Researcher: The target is a homeodomain phBC6A51-type domain-containing protein from Lysinibacillus: MIYEKRFYKAYLVPDTEKARLMRELKGHEAKVTTIILLAQNDGYLTQEQVAQLVGVTRMTLYRWRHYDYVYQYELERQYDLMSEHYSREFRRSSRRKLSAESIMSDYDNVMMMMGLT

The starting nanobody, numbered sequentially along its chain, is: QVQLQESGGGLVQAGESLRLSCAASGGTSSTFIMGWFRQAPGKEREFVASIIPSIDLTYAMDFVKGRFTISRDNSKNTLYLQMNSLKPEDTAVYYCAAMNSVGNMKSPSSYDYWGQGTQVTVSS

This is the structural model for those sequences.
Amino acid sequence: MIYEKRFYKAYLVPDTEKARLMRELKGHEAKVTTIILLAQNDGYLTQEQVAQLVGVTRMTLYRWRHYDYVYQYELERQYDLMSEHYSREFRRSSRRKLSAESIMSDYDNVMMMMGLT
Amino acid sequence: QVQLQESGGGLVQAGESLRLSCAASGGTSSTFIMGWFRQAPGKEREFVASIIPSIDLTYAMDFVKGRFTISRDNSKNTLYLQMNSLKPEDTAVYYCAAMNSVGNMKSPSSYDYWGQGTQVTVSS
């Protein structure tokens, strides 16, 4: 099956984390929105499209990503949370390797969720 | 072809709440972003809020922040706008809209499909 690039759908940023992001970015909703979009984006959206969605220029988004320390920290934090989430799901699948029938199913699901199949 | 139908509008007093619904039918699995706009008499359509349903990501204008909440029930293909603490300046026709191709979420020209609108009137 050719899998089209999309957002990572198996993990949704919790409302508590969205609220924390809003506080850390001083209520700047466009920054928070682009952080979540970039962290959950699996090649579906370009940087230009992410900027376009919230009505800022590509240069504005570039400046946030490269010169805004809080933005950079929070974006990298979201990448880490995404990576930790999928690693936990993979480790859970590994513990079930004692059951041969479940191993292939969980591996396929993790690979599909990460956009690798 | 996506079809959108709004409901839930009406006349309310300032400070009261309303919940608008938008029933979506047709190629809704291909819909990328859904949103609410409003248009007061003599004014242009104004962006209120939007959602990317696949990741439950919402975006709203400052003038409605804390008062309006956009949400979606994926099992019913229904978009909601919960409007609390309504003010007379919220009086408008509210439109549901959907975007298939990526564009500016705040721009009406980015949305491909529109409902007929539902009237919300807030008296003082």

Modeller: All structures and outcomes here are computed, and no experiment has confirmed them.

Researcher: What does P53L+V102I+M105I do to the starting nanobody?

Modeller: In CDR3, V102 rests against target Q49 and L53, while M105 contacts that leucine and shares a backbone hydrogen bond with it. CDR2's P53 has no consistent partner. The mutant is predicted to weaken binding greatly. No reliable pose emerges, so the cause is unclear.

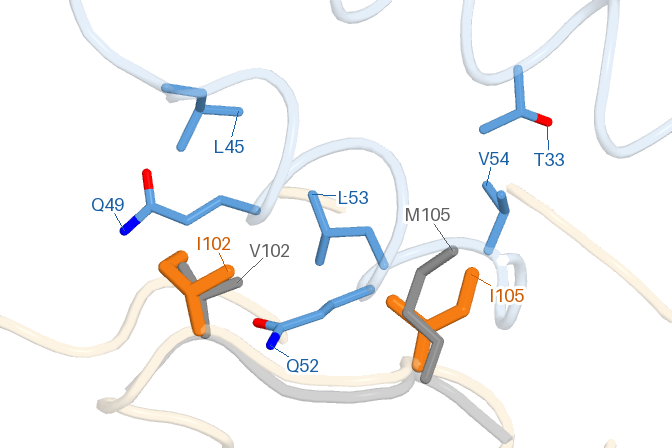
V102I and M105I near target Q49 and L53, with old side chains gray, new ones orange and target residues blue. Dashes in these pictures mark polar contacts in a single prediction; the text follows the consensus of the predictions, so the two can differ.

Researcher: And F32V+T58Y+G103R?

Modeller: CDR1's F32 lies against target Y44 and L53. T58 grazes target E29 and T33, and G103 grazes Q52 and L53. This is predicted to be strongly deleterious. Its placement is uncertain, and no single substitution can be blamed.

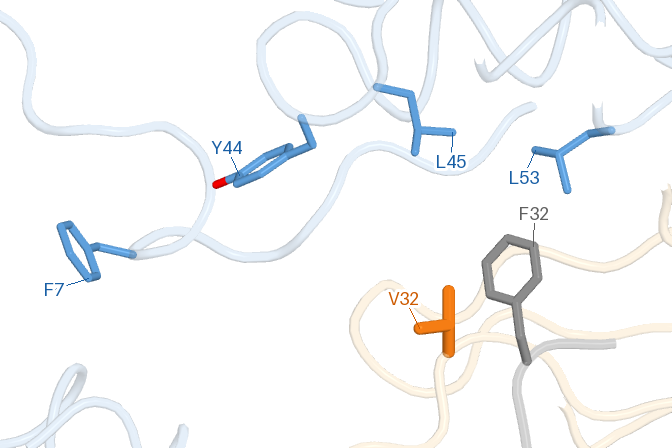
F32V beside target Y44, L45 and L53.

Researcher: What about T31L+I52V?

Modeller: T31 in CDR1 makes no lasting contact, and I52 in CDR2 brushes target F7 and L37. Predicted binding is much weaker, again without a dependable pose.

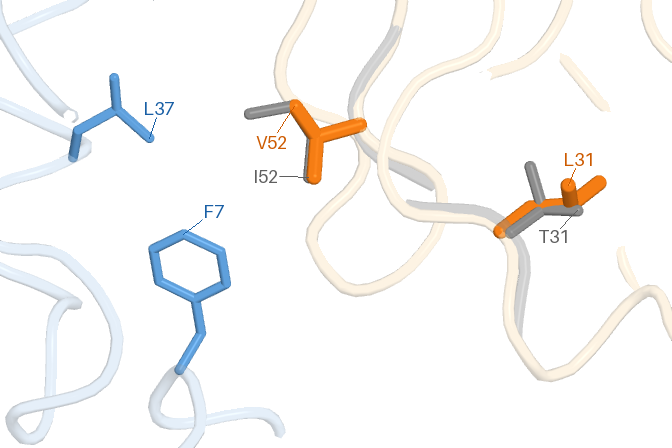
T31L and I52V overlaid on the starting pose, with target F7 and L37.

Researcher: And I52V alone?

Modeller: That trims one carbon from the side chain brushing target F7 and L37. It is predicted to weaken binding, and the pose is unresolved. Such light contacts hardly explain the loss.

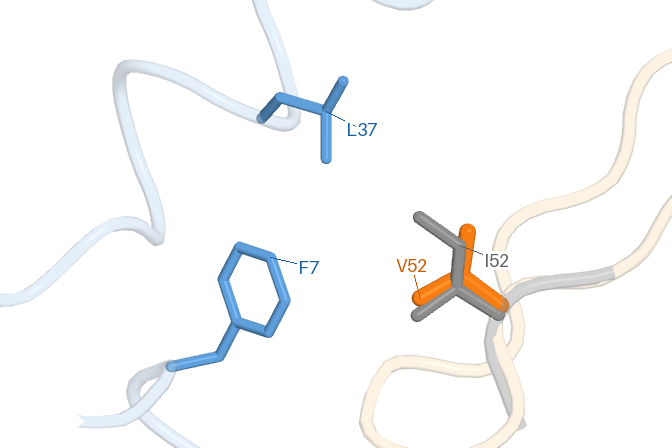
I52V overlaid on the starting pose, near target F7 and L37.

Researcher: How does I55F+V102H+M105I fare?

Modeller: CDR2's I55 nestles against target F7, L12 and Q40, while V102 and M105 both meet target L53. The combination is predicted to be highly deleterious, with no trustworthy pose to interpret. The starting nanobody remains the current lead.

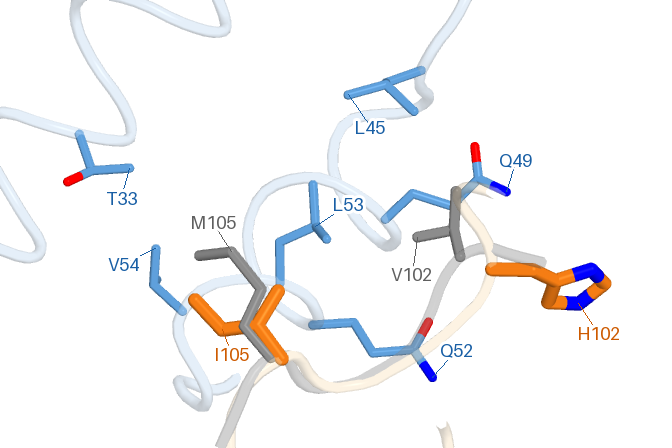
V102H and M105I overlaid on the starting pose, near target Q49 and L53.

Researcher: What happens with I33V+M99R+S109E?

Modeller: CDR1's I33 just reaches target L53, and CDR3's M99 and S109 have no regular partners. A large loss of binding is predicted. The new charges might disturb CDR3, but without a settled pose that is speculation.

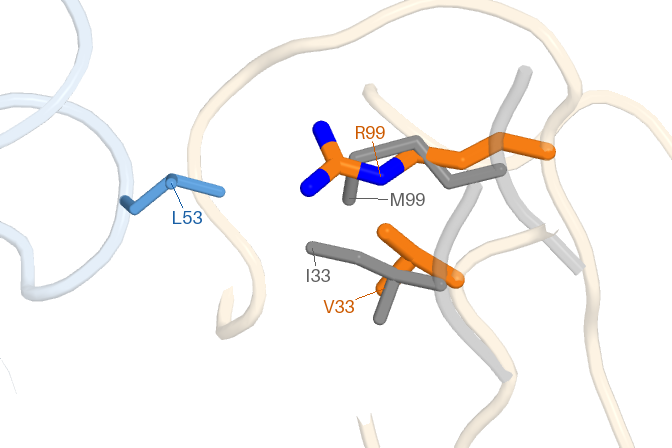
I33V and M99R overlaid on the starting pose, with target L53.

Researcher: And P53L+S54Q+L57V, all in CDR2?

Modeller: P53 has no stable contact, S54 skims target F7 and K9, and L57 sits against target I36 and L37. This mutant is predicted to strengthen binding and becomes the current lead.

The pose shifts. Binder Q54 meets target Y44, and V57 adds Q40 to its predecessor's partners, though the new leucine finds none. Binder I55 gains a backbone hydrogen bond to target Q40 and contact with N41, while I52 reaches target L53. The loop probably seats better, but the substitutions share the credit.

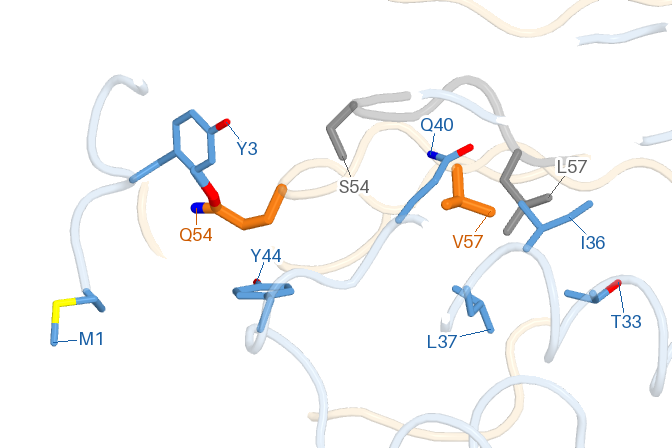
S54Q and L57V with target I36, L37, Q40 and Y44.

Researcher: What does F32I+I52V do on that background?

Modeller: F32 now leans on target Y44, L45 and L53, and I52 on target L37 and L53. The pair is predicted to be strongly beneficial and is carried forward. Both replacements touch the target lightly, I32 at Y44 and L45, and V52 at those two plus L37 and L53. Smaller side chains may ease crowding. Since I52V alone was unfavorable earlier, its effect may depend on F32I or the shifted pose.

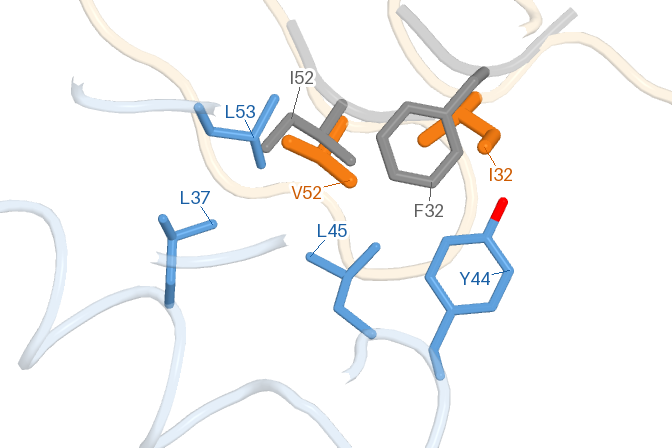
F32I and I52V with target L37, Y44, L45 and L53.

Researcher: How about V102I+G103R?

Modeller: V102 contacts target Q49 and L53, and G103 skims target Q52 and L53. These substitutions are predicted to weaken binding sharply. Both positions keep their partners, and binder Y59 and N104 even gain contacts with target T33 and G55, respectively. The contacts do not explain the loss.

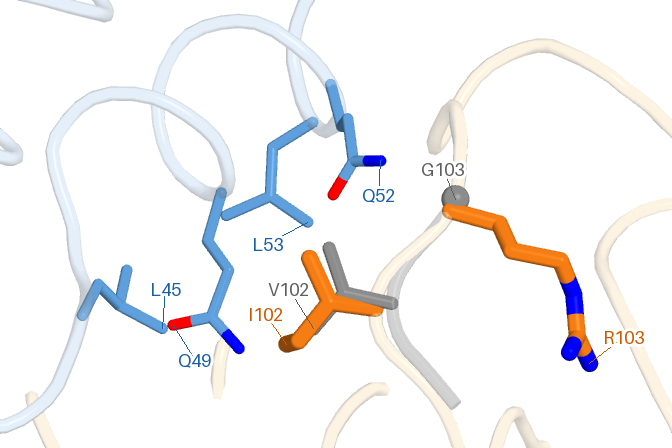
V102I and G103R near target Q49, Q52 and L53.

Researcher: And D56G?

Modeller: CDR2's D56 lightly touches target L12 and Q40. The substitution is predicted to be neutral, so the current lead stays. Glycine still brushes Q40, and the acidic side chain seems to contribute little.

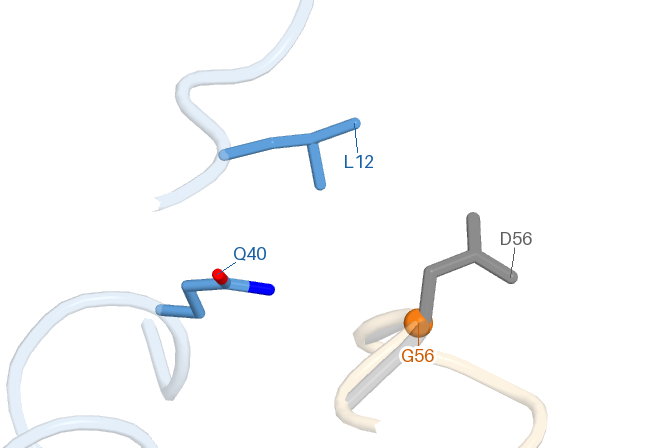
D56G near target L12 and Q40.

Researcher: What about Y59S?

Modeller: CDR2's Y59 lies against target E29 and hydrogen-bonds to it. Predicted binding is essentially unchanged, and tyrosine is kept. Serine only grazes target T33, but binder D56 gains a backbone hydrogen bond to target Q40, and V102 contacts target Q52. Either these compensate or the bond to E29 matters little.

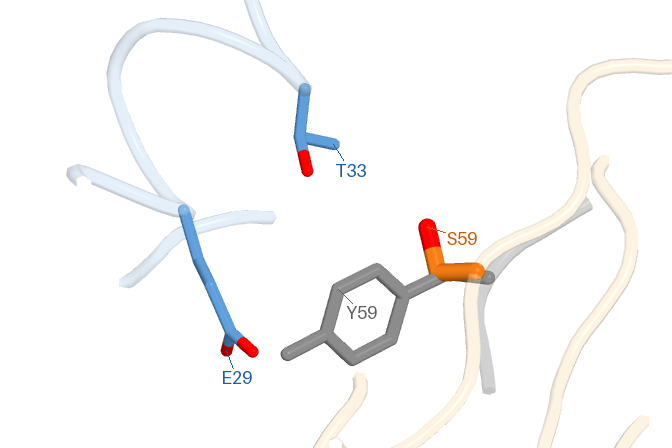
Y59S near target E29 and T33.

Researcher: And I55R?

Modeller: I55 fits against target Q40, N41 and Y44, with its backbone hydrogen-bonded to Q40. Arginine is predicted to be severely deleterious, and no reliable pose remains. A long, charged side chain probably suits this site less than a compact, nonpolar one.

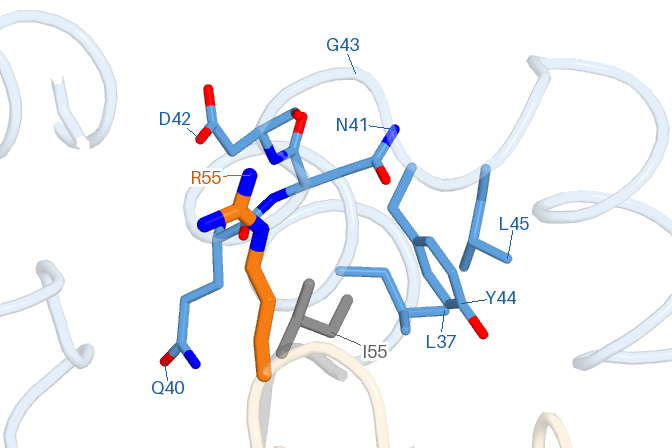
I55R overlaid on the current lead's pose, near target Q40, N41 and Y44.

Researcher: What does V52F+I55M do?

Modeller: V52 lightly meets target L37, Y44, L45 and L53, and I55 occupies the site just described. Binding is predicted to weaken substantially. F52 presses against target L37 and L53. M55 contacts target Q40, N41 and L45, but loses Y44 and the backbone hydrogen bond. Shape may matter as much as hydrophobicity, though either substitution could be responsible.

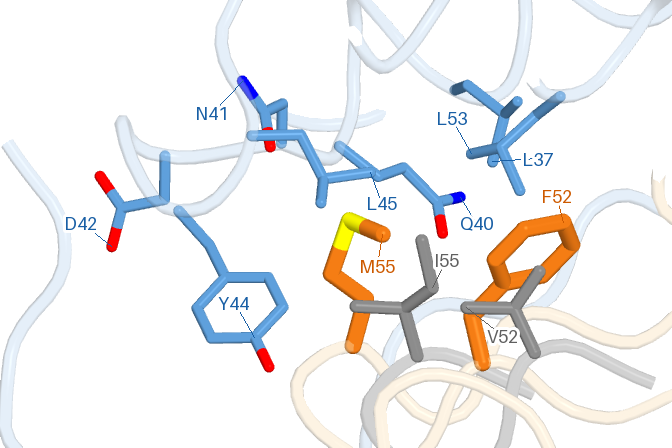
V52F and I55M with target L37, Q40, N41, L45 and L53.

Researcher: And I33V by itself?

Modeller: In the current lead, I33 rests on target L53. The substitution is predicted to be beneficial and is carried forward. Valine touches that leucine more lightly, while binder V102 gains target Q52 and N104 gains target G55. Less bulk may let CDR3 settle closer. The earlier mutant containing I33V had a different background and two added charges.

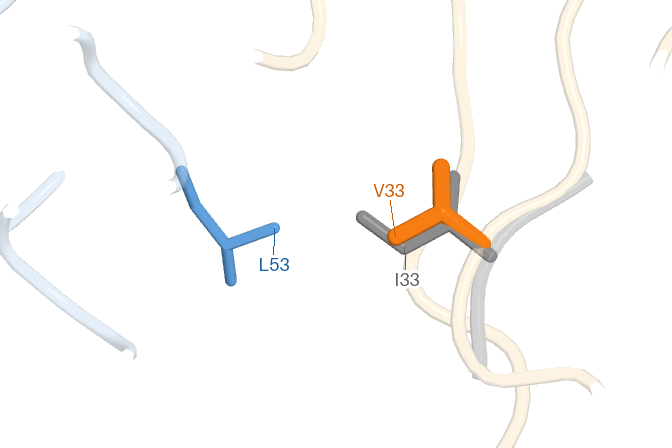
I33V beside target L53.

Researcher: How does V57L+V102I compare?

Modeller: V57 contacts target I36, L37 and Q40, and V102 contacts target Q49, Q52 and L53. Enlarging both is predicted to weaken binding. I102 keeps its partners, but L57 loses Q40, while binder K106 gains a salt bridge to target E29. Valine may fit better at either position.

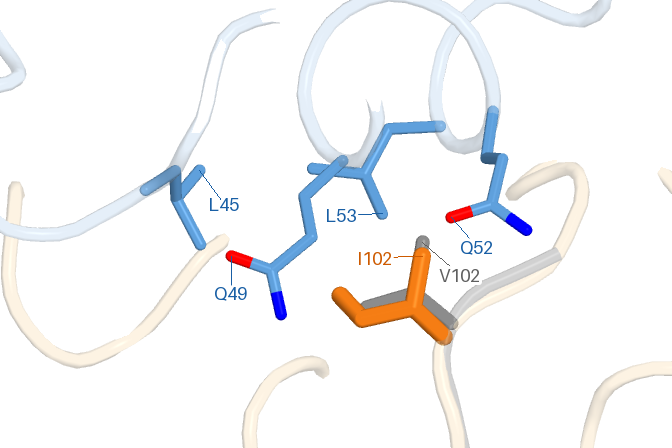
V102I near target Q49, Q52 and L53.

Researcher: And I55Q+V102H?

Modeller: I55 still engages target Q40, N41 and Y44, and V102 target Q49, Q52 and L53. The mutant is predicted to be markedly deleterious. The pose shifts, and Q55 keeps the backbone hydrogen bond while contacting target L37, N41 and L45. H102 hydrogen-bonds to target Q49 but loses Q52 and L53. Both Q55 and binder I32 lose target Y44. The new polar interaction probably cannot replace the lost packing.

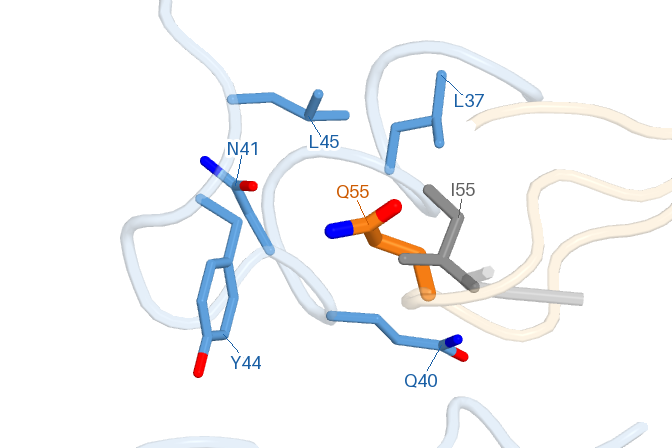
I55Q near target L37, Q40, N41, Y44 and L45.

Researcher: Which design is best overall, and what does this target want?

Modeller: The best carries F32I+I33V+I52V+P53L+S54Q+L57V and is predicted to bind far more strongly than the start: QVQLQESGGGLVQAGESLRLSCAASGGTSSTIVMGWFRQAPGKEREFVASIVLQIDVTYAMDFVKGRFTISRDNSKNTLYLQMNSLKPEDTAVYYCAAMNSVGNMKSPSSYDYWGQGTQVTVSS

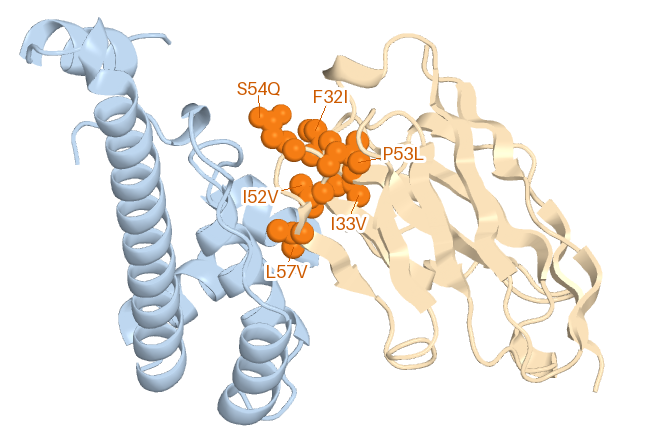
The final complex, with the target pale blue, the binder pale orange and the substituted side chains as orange spheres.

Modeller: The predictions favor compact, branched, nonpolar side chains. Binder I55 and V57 cover target I36, L37, Q40, N41 and Y44, with I32 and Q54 also meeting Y44. Binder V102 and M105 cover target L53. In this pose, valine is favored at binder positions 33 and 52.

Backbone hydrogen bonds join binder I55 and D56 to target Q40, N104 to target Q52, and M105 to target L53. Framework K65 forms a salt bridge with target E29, although acidic binder D62 is also close. Binder positions 56 and 59 each tolerate a smaller residue.

The predictions disfavor arginine at binder position 55. They also argue against other replacements there and added bulk at 52, 57, 102 or 103, though that evidence comes only from combined substitutions.